# A helical minibinder against a bacterial nucleotidyltransferase domain

The starting design was an 88-residue minibinder that rested four helices and their connecting loops against its target, a bacterial nucleotidyltransferase domain-containing protein.

Target sequence: MDKLKRAIECIKKYNPEKIILFSSYACGEIDEYSNMNFVVIKRTDKRFLERLIEVVKFIDNDLGHVNIFVYTPEEFEDMIKTANPFILQALKEGKVVYELEKENQNTVK

Starting binder: MTEEELEEFAEALLEELKEMAKDNGEDSEDARRALRQLIRWVMEVAKKKGESYKEAVSILFSLFPPPEREDVVEVLSGPSDKAAPYLN

Predicted starting complex, target first:
Amino acid sequence: MDKLKRAIECIKKYNPEKIILFSSYACGEIDEYSNMNFVVIKRTDKRFLERLIEVVKFIDNDLGHVNIFVYTPEEFEDMIKTANPFILQALKEGKVVYELEKENQNTVK
Amino acid sequence: MTEEELEEFAEALLEELKEMAKDNGEDSEDARRALRQLIRWVMEVAKKKGESYKEAVSILFSLFPPPEREDVVEVLSGPSDKAAPYLN
């Protein structure tokens, strides 16, 4: 299993709703810092920095440079609405690589 | 931007992460690992853009959801004089 697939499996242990792979290489092509970067959507009442500490525990040390940024669905939507440059770039260059079954949370009728 | 100023920024942020880790009963080693990966990413992005310390600060600031951005500003503007050269 390649490192990307392993990283996704590690992050899934954190029980996120969605994992978006994006390239920090938006500043350039892959180089000596071949980092895997993930935006992870998870409902949590933990603070942003606490989430970073939580999620890193699931990541095997031999995966190298893996950056994981955890947001609640509400935070993610708000950052899009306010044109947050990091989130907009992640959406533009990102790819959803995992998503929980779409449980219908709203019954818009 | 100097390496020394980046190191002081990283140390201040590490202390904030460690304070948050105490609330979770987390090991400081996990906090240190998470912080180093975050700071490394910020530095790499800023370096590729050819940007100064201000760009690195802006990148870091943009990562935090709005309710928590004031914590980052406080860390960067703390009682230390380390930020003063960039504010002049």
């Amino acid at each position: 299993m390649d490192k990307l697939k392993r990283a996704i499996e590690c992050i899934k242990k954190y029980n996120p709703e969605k994992i978006i792979l994006f390239s920090s290489y938006a500043c350039g092509e892959i180089d000596e810092y071949s980092n895997m970067n993930f935006v992870v959507i998870k409902r949590t009442d933990k603070r942003f920095l606490e989430r970073l500490i939580e999620v890193v525990k699931f990541i095997d040390n031999d995966l190298g440079h893996v950056n994981i940024f955890v947001y609640t669905p509400e935070e993610f939507e708000d950052m899009i609405k306010t044109a947050n440059p990091f989130i907009l770039q992640a959406l533009k260059e990102g790819k959803v690589v995992y998503e929980l079954e779409k449980e219908n949370q709203n019954t818009v009728k | 931007m100097t390496e020394e100023e980046l190191e002081e920024f990283a140390e201040a942020l590490l202390e904030e992460l460690k304070e948050m880790a105490k609330d979770n009963g987390e090991d400081s080693e996990d906090a240190r690992r998470a912080l180093r990966q975050l700071i490394r990413w910020v530095m790499e992005v800023a370096k590729k853009k050819g940007e100064s310390y201000k760009e690195a600060v802006s990148i870091l600031f943009s990562l935090f959801p709005p309710p928590e951005r004031e914590d980052v500003v406080e860390v960067l503007s703390g009682p230390s004089d380390k930020a003063a050269p960039y504010l002049n």

The binder's first two helices lay against the target helix carrying L49, L52 and I53. Binder W41 and L63 met target F69 and F86, while binder F64 and P65 covered target F48.

Nothing was measured in the lab: every structure and outcome here was computed. Each candidate was built from, and compared with, the best design so far, called the reference. Swaps always name binder residues.

## Helix 2 and the flanking loops

In the event of R33Y, L38Q, W41F and E68D, affinity was predicted to decrease. The pose shifted, and the smaller ring at binder position 41 kept target F22 and N37 but lost F69 and F86. Binder Y33 traded arginine's hydrogen bonds to target I59 and N61 for one to H65. New contacts from binder Q38 to the target's I68 backbone and F69 apparently did not compensate.

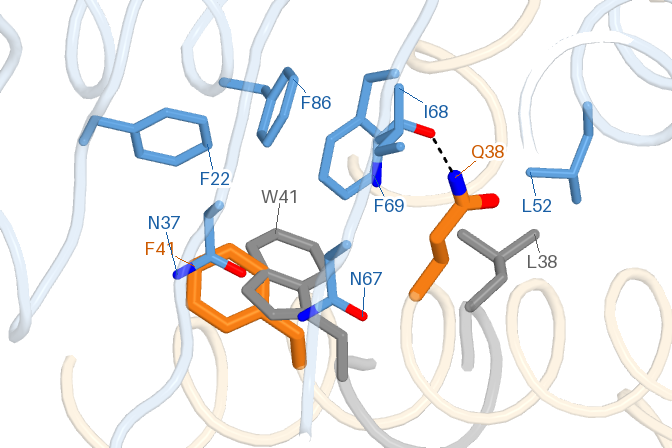
W41F and L38Q near target L52, F69 and F86, with old side chains gray, new ones orange and target residues blue. In every panel, a dashed line is a polar contact in that particular model; the description keeps to bonds found in a majority of the models.

Owing to E26I, R33P, A34L and P65Y, the modelled complex weakened sharply. No reliable pose emerged, so the new contacts were unknown. The swaps removed binder E26's salt bridge with target K57 and put proline, a frequent helix breaker, into helix 2; either could have contributed.

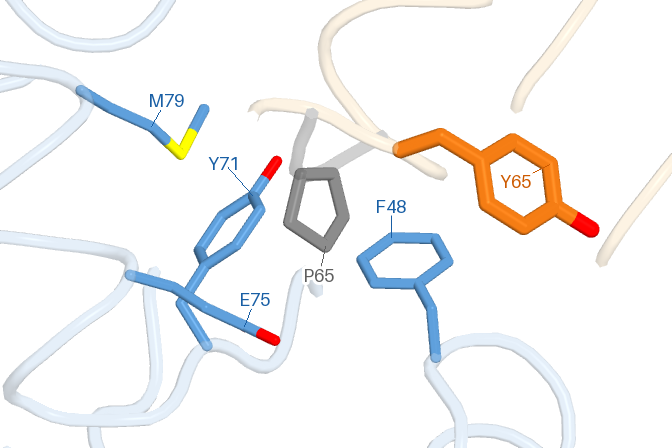
P65Y beside target F48, Y71 and E75.

Where E26R, R40M, E44V and R69S were made, predicted affinity fell steeply. This candidate could not be placed with confidence either. Binder R26 would have brought a positive charge toward target K57, and valine could not supply binder E44's hydrogen bond to target N35.

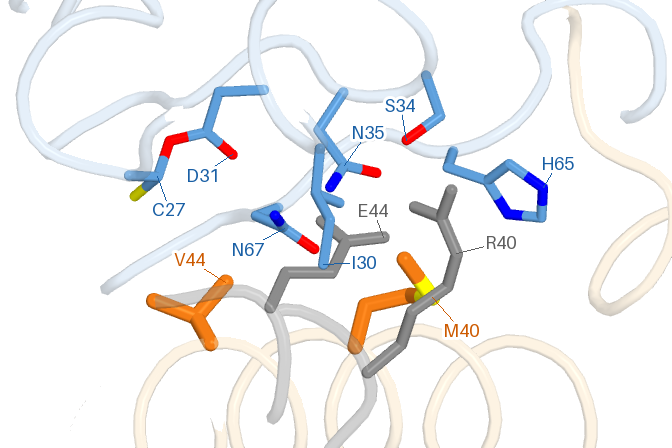
R40M and E44V near target N35, H65 and N67.

Binding under M20Q, A34P, E44D and E68R was predicted to be impaired. Binder Q20 gained a hydrogen bond to the target's E50 backbone but left L49. Binder D44 and R68 held no lasting contacts, giving up hydrogen bonds to target N35 and the F48 backbone. Binder R33 also lost target V56 and I59, perhaps because the neighboring proline disturbed the helix.

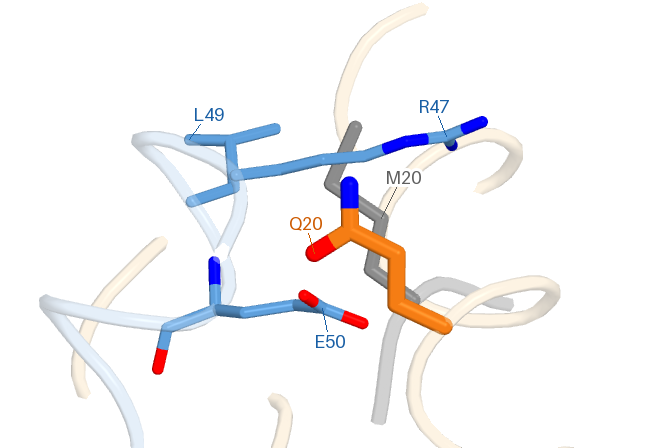
M20Q beside target R47, L49 and E50.

## Around the target's aromatic patch

Computed affinity following D30V, A34L, Q37I and W41S turned out lower. Of the four target residues that tryptophan had covered, binder S41 retained only F69, and binder V30 no longer reached target K57. Binder L34 added target V56 and binder I37 settled against N67, but probably neither replaced the area a large ring had buried.

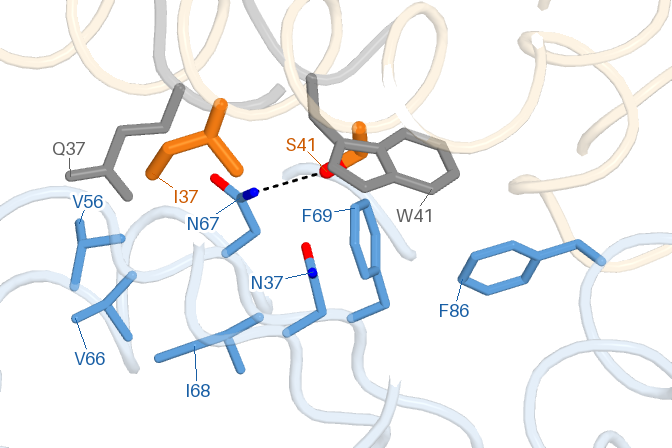
W41S and Q37I near target N67, F69 and F86.

D30A, W41Y and E68D made predicted binding stronger, and this candidate became the reference. Binder Y41 preserved the packing on target F22, N37, F69 and F86. Binder D68 kept the hydrogen bond to the target's F48 backbone, while A30 gave up target K57 and only brushed I53 and V56. Alanine may have steadied helix 2, but these contacts did not explain the gain.

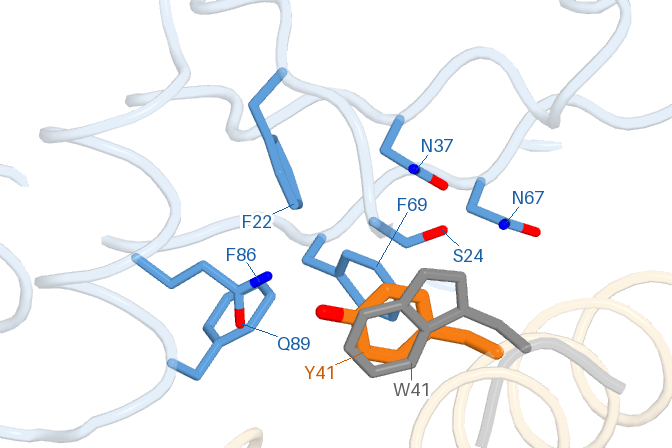
W41Y among target F22, N37, F69 and F86.

## The rim of the interface

In the event of A30R, S62G and F64Y, affinity was expected to drop greatly. The binder adopted a different pose, in which its R30 hydrogen-bonded to target V56, I59 and N61. However, binder G62 lost the backbone hydrogen bond to target N84, and binder Y64 left target F48 and L49. An added hydroxyl may have suited that oily surface poorly.

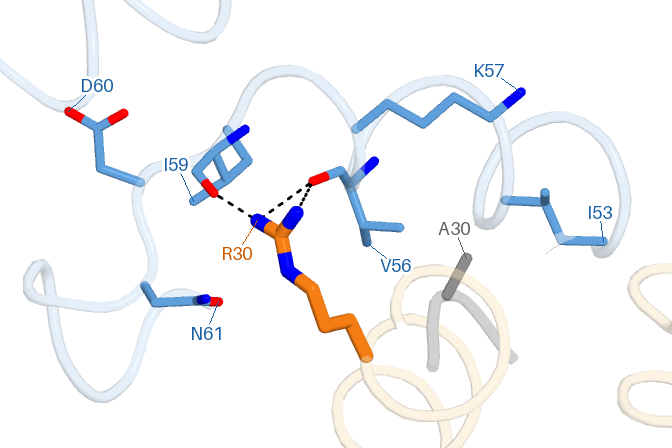
A30R near target V56, I59 and N61.

Owing to L17F, Q37N and P65I, the complex was predicted to weaken severely. No trustworthy pose was found. In the reference, binder L17 had packed on target L49 and I53, Q37 on target N67 and I68, and P65 on target F48, Y71 and E75. Extra bulk at position 17 or a less rigid loop at 65 might have spoiled that fit.

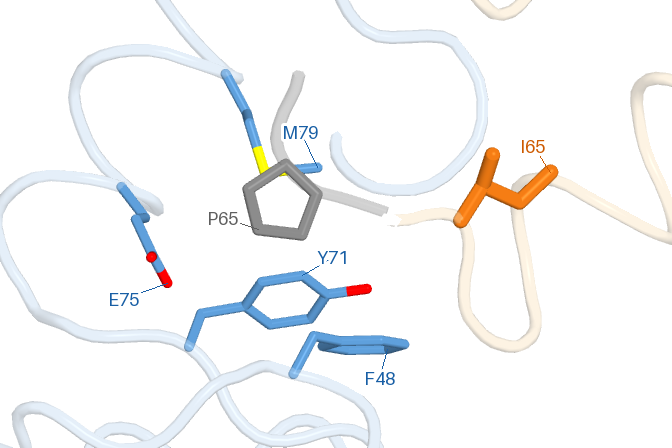
P65I near target F48, Y71 and E75, with the variant laid onto the earlier design's pose.

Where Q37K, K48R and S62L were made, modelled affinity slipped. Binder K37 moved its backbone-directed hydrogen bond from target I68 to V66, binder R48 let go of target Y25, and binder L62 added packing on target P85. Meanwhile, helix 1 lost contacts with target E50 and I53, suggesting a cost far from the swaps themselves.

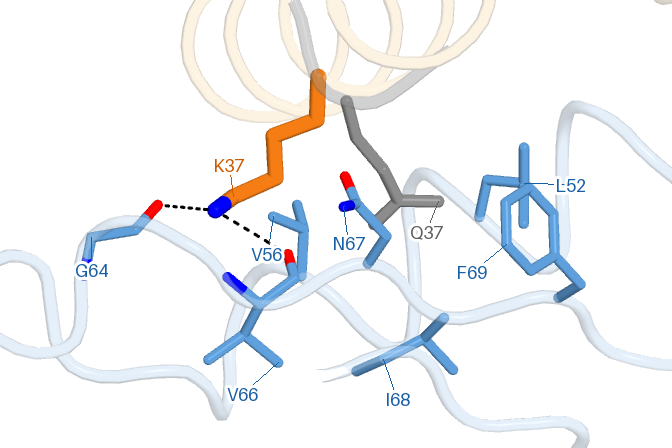
Q37K near target V56, V66 and I68.

## Facing target L49, L52 and V56

Binding under L13R, A34S, L38Y and L63M was predicted to be badly impaired, with no dependable pose. Binder A34 had packed on target L52 and I53, and binder L63 on target F69 and F86. Placing serine against the first pair and arginine near target L49 plausibly mismatched polar groups with a hydrophobic surface.

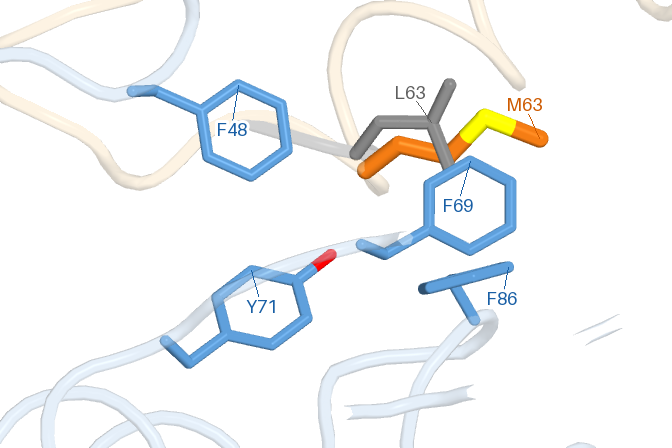
L63M beside target F69, Y71 and F86.

Predicted affinity following E26Y, A34I and L38Y turned out much lower. Binder Y38 reached target F48, L52, I68 and F69, far more than leucine had, and binder I34 exchanged target I53 for V56. Yet the salt bridge to target K57 vanished, as did binder R33's hold on target V56. Larger side chains may have displaced helix 2, so that new packing came at the expense of existing contacts.

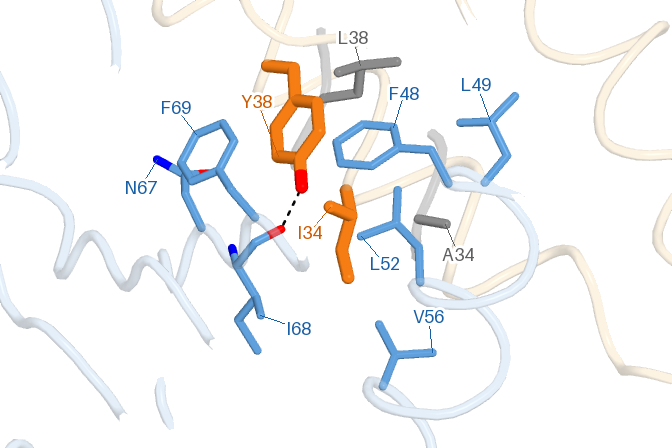
L38Y and A34I near target F48, L52, V56 and F69.

R33F, R40Y, Y41F and E44I made computed binding far weaker. Binder F41 still covered target F69 and F86, but every swap removed hydrogen-bonding capacity or charge. Binder position 33 lost its bonds to target V56, I59 and N61, position 40 its bond to N67, and position 44 its bond to N35. This edge of the site seemed to favor polar partners.

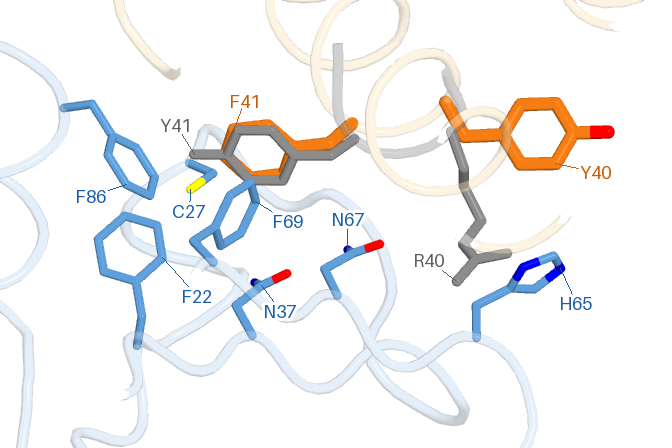
Y41F and R40Y near target H65, N67, F69 and F86.

## The binder's 62–66 segment and target F48

In the event of N24F, R40L and F64Y, a large decrease in affinity was predicted. Binder F24 packed on target I53 in place of hydrogen bonds to K46 and E50, and binder L40 lost target H65 and N67. Binder Y64 kept target F48 but not L49, so neither tyrosine candidate reproduced phenylalanine's coverage.

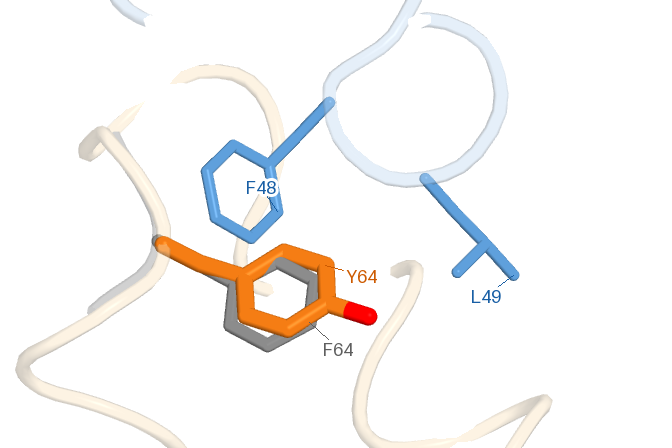
F64Y beside target F48 and L49.

Owing to Q37N, S62T, F64M and P66K, the modelled complex strengthened, and these swaps were carried into a new reference. Binder T62 kept its backbone hydrogen bond to target N84 and added packing on P85 and F86, plausibly through its extra methyl group. Flexible, nonpolar binder M64 held both target F48 and L49. Binder N37 gave up the hydrogen bond to target I68, and K66 made no stable contact. Q37N had also appeared in a much poorer candidate, a reminder that these outcomes belonged to whole combinations.

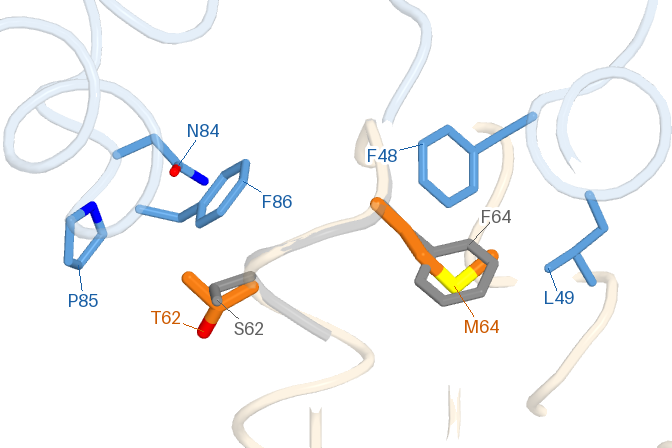
S62T and F64M near target F48, L49, P85 and F86.

## Along helix 2 and its neighbors

Where A21K, R33Y and L38A were made, predicted affinity plunged. Binder K21 left target I53, and binder A38 appeared too short to reach target L52. Binder Y33 formed one hydrogen bond, to the target's G64 backbone, where arginine had engaged V56, I59 and N61.

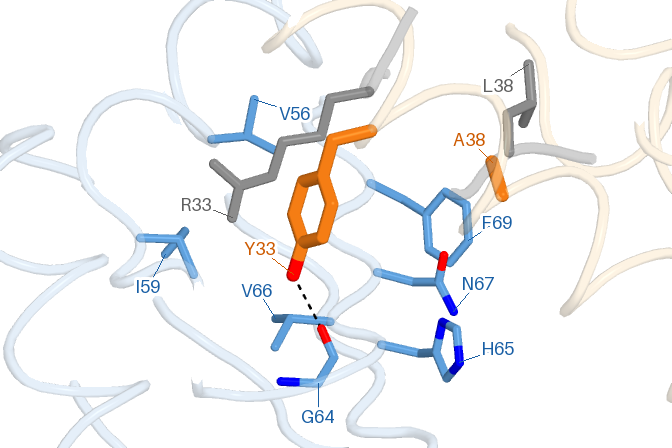
R33Y and L38A near target V56, I59, G64 and F69.

Binding under A34L, R40Q, L63A and D71Q was expected to be heavily impaired. Binder A63 kept leucine's partners, though presumably with less buried surface. Binder Q40 only grazed target H65, and binder Q71 reduced the salt bridge with target R47 to a hydrogen bond. With leucine next door, binder R33 again lost target V56.

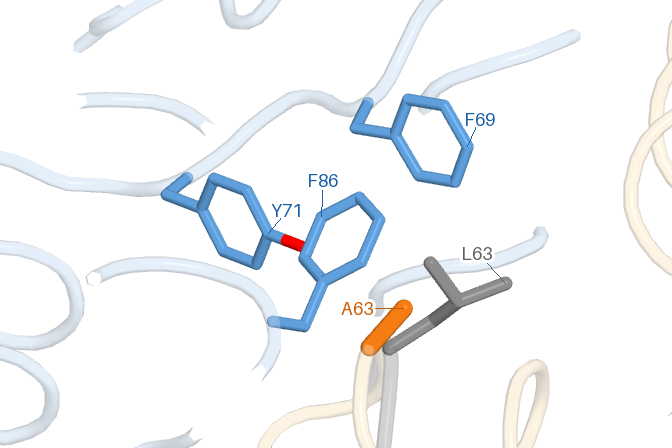
L63A beside target F69, Y71 and F86.

Modelled affinity following Y41F, E44Q, K48I and D71E turned out lower. Binder F41 and I48 kept their partners, Q44 gained a hydrogen bond to target N35, and E71 preserved the salt bridge with target R47. The contacts offered no clear explanation.

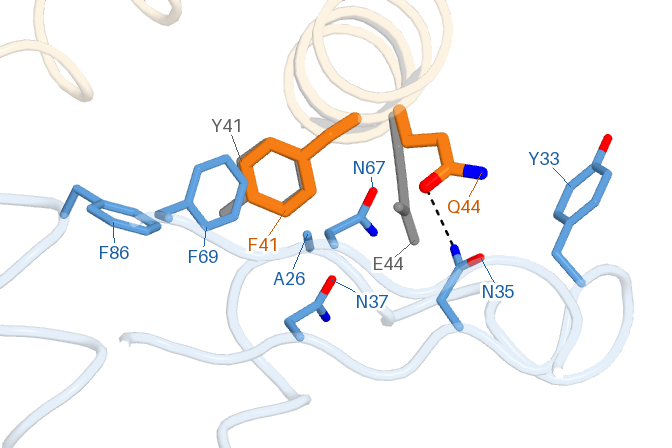
Y41F and E44Q near target N35, N37, F69 and F86.

## The whole interface

The best design carried D30A, Q37N, W41Y, S62T, F64M, P66K and E68D. It had a confidently modelled interface and was predicted to bind far better than the start.

Final binder: MTEEELEEFAEALLEELKEMAKDNGEDSEAARRALRNLIRYVMEVAKKKGESYKEAVSILFTLMPKPDREDVVEVLSGPSDKAAPYLN

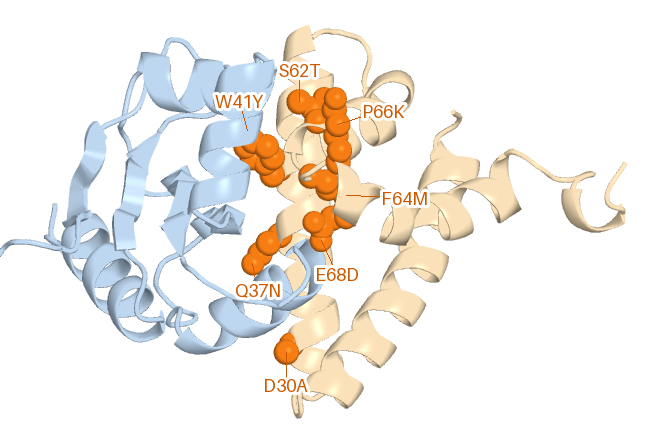
The final complex, with the target pale blue, the binder pale orange and side chains that differ from the start as orange spheres.

No swap was tested alone, so the preferences are inferences. The predictions favored a hydrophobic center: binder Y41 and L63 on target F69 and F86, binder T62 against target P85 and F86, and binder M64 and P65 over target F48. Along the target's L49–I53 stretch, they favored nonpolar binder L17, M20 and L38, with small alanines at 21 and 34.

Around that center, they favored polar partners: binder R33 for target N61 and the nearby backbone, R40 for target H65, N24 for target K46 and E50, and D68 for the target's F48 backbone. Acidic binder E26 and D71 paired with target K57 and R47.

The predictions argued against replacing binder R33, A34, L38 or R40, putting proline in helix 2, using phenylalanine or serine at binder position 41 or tyrosine at 64, and trading the rim's hydrogen bonds and salt bridges for hydrophobic bulk.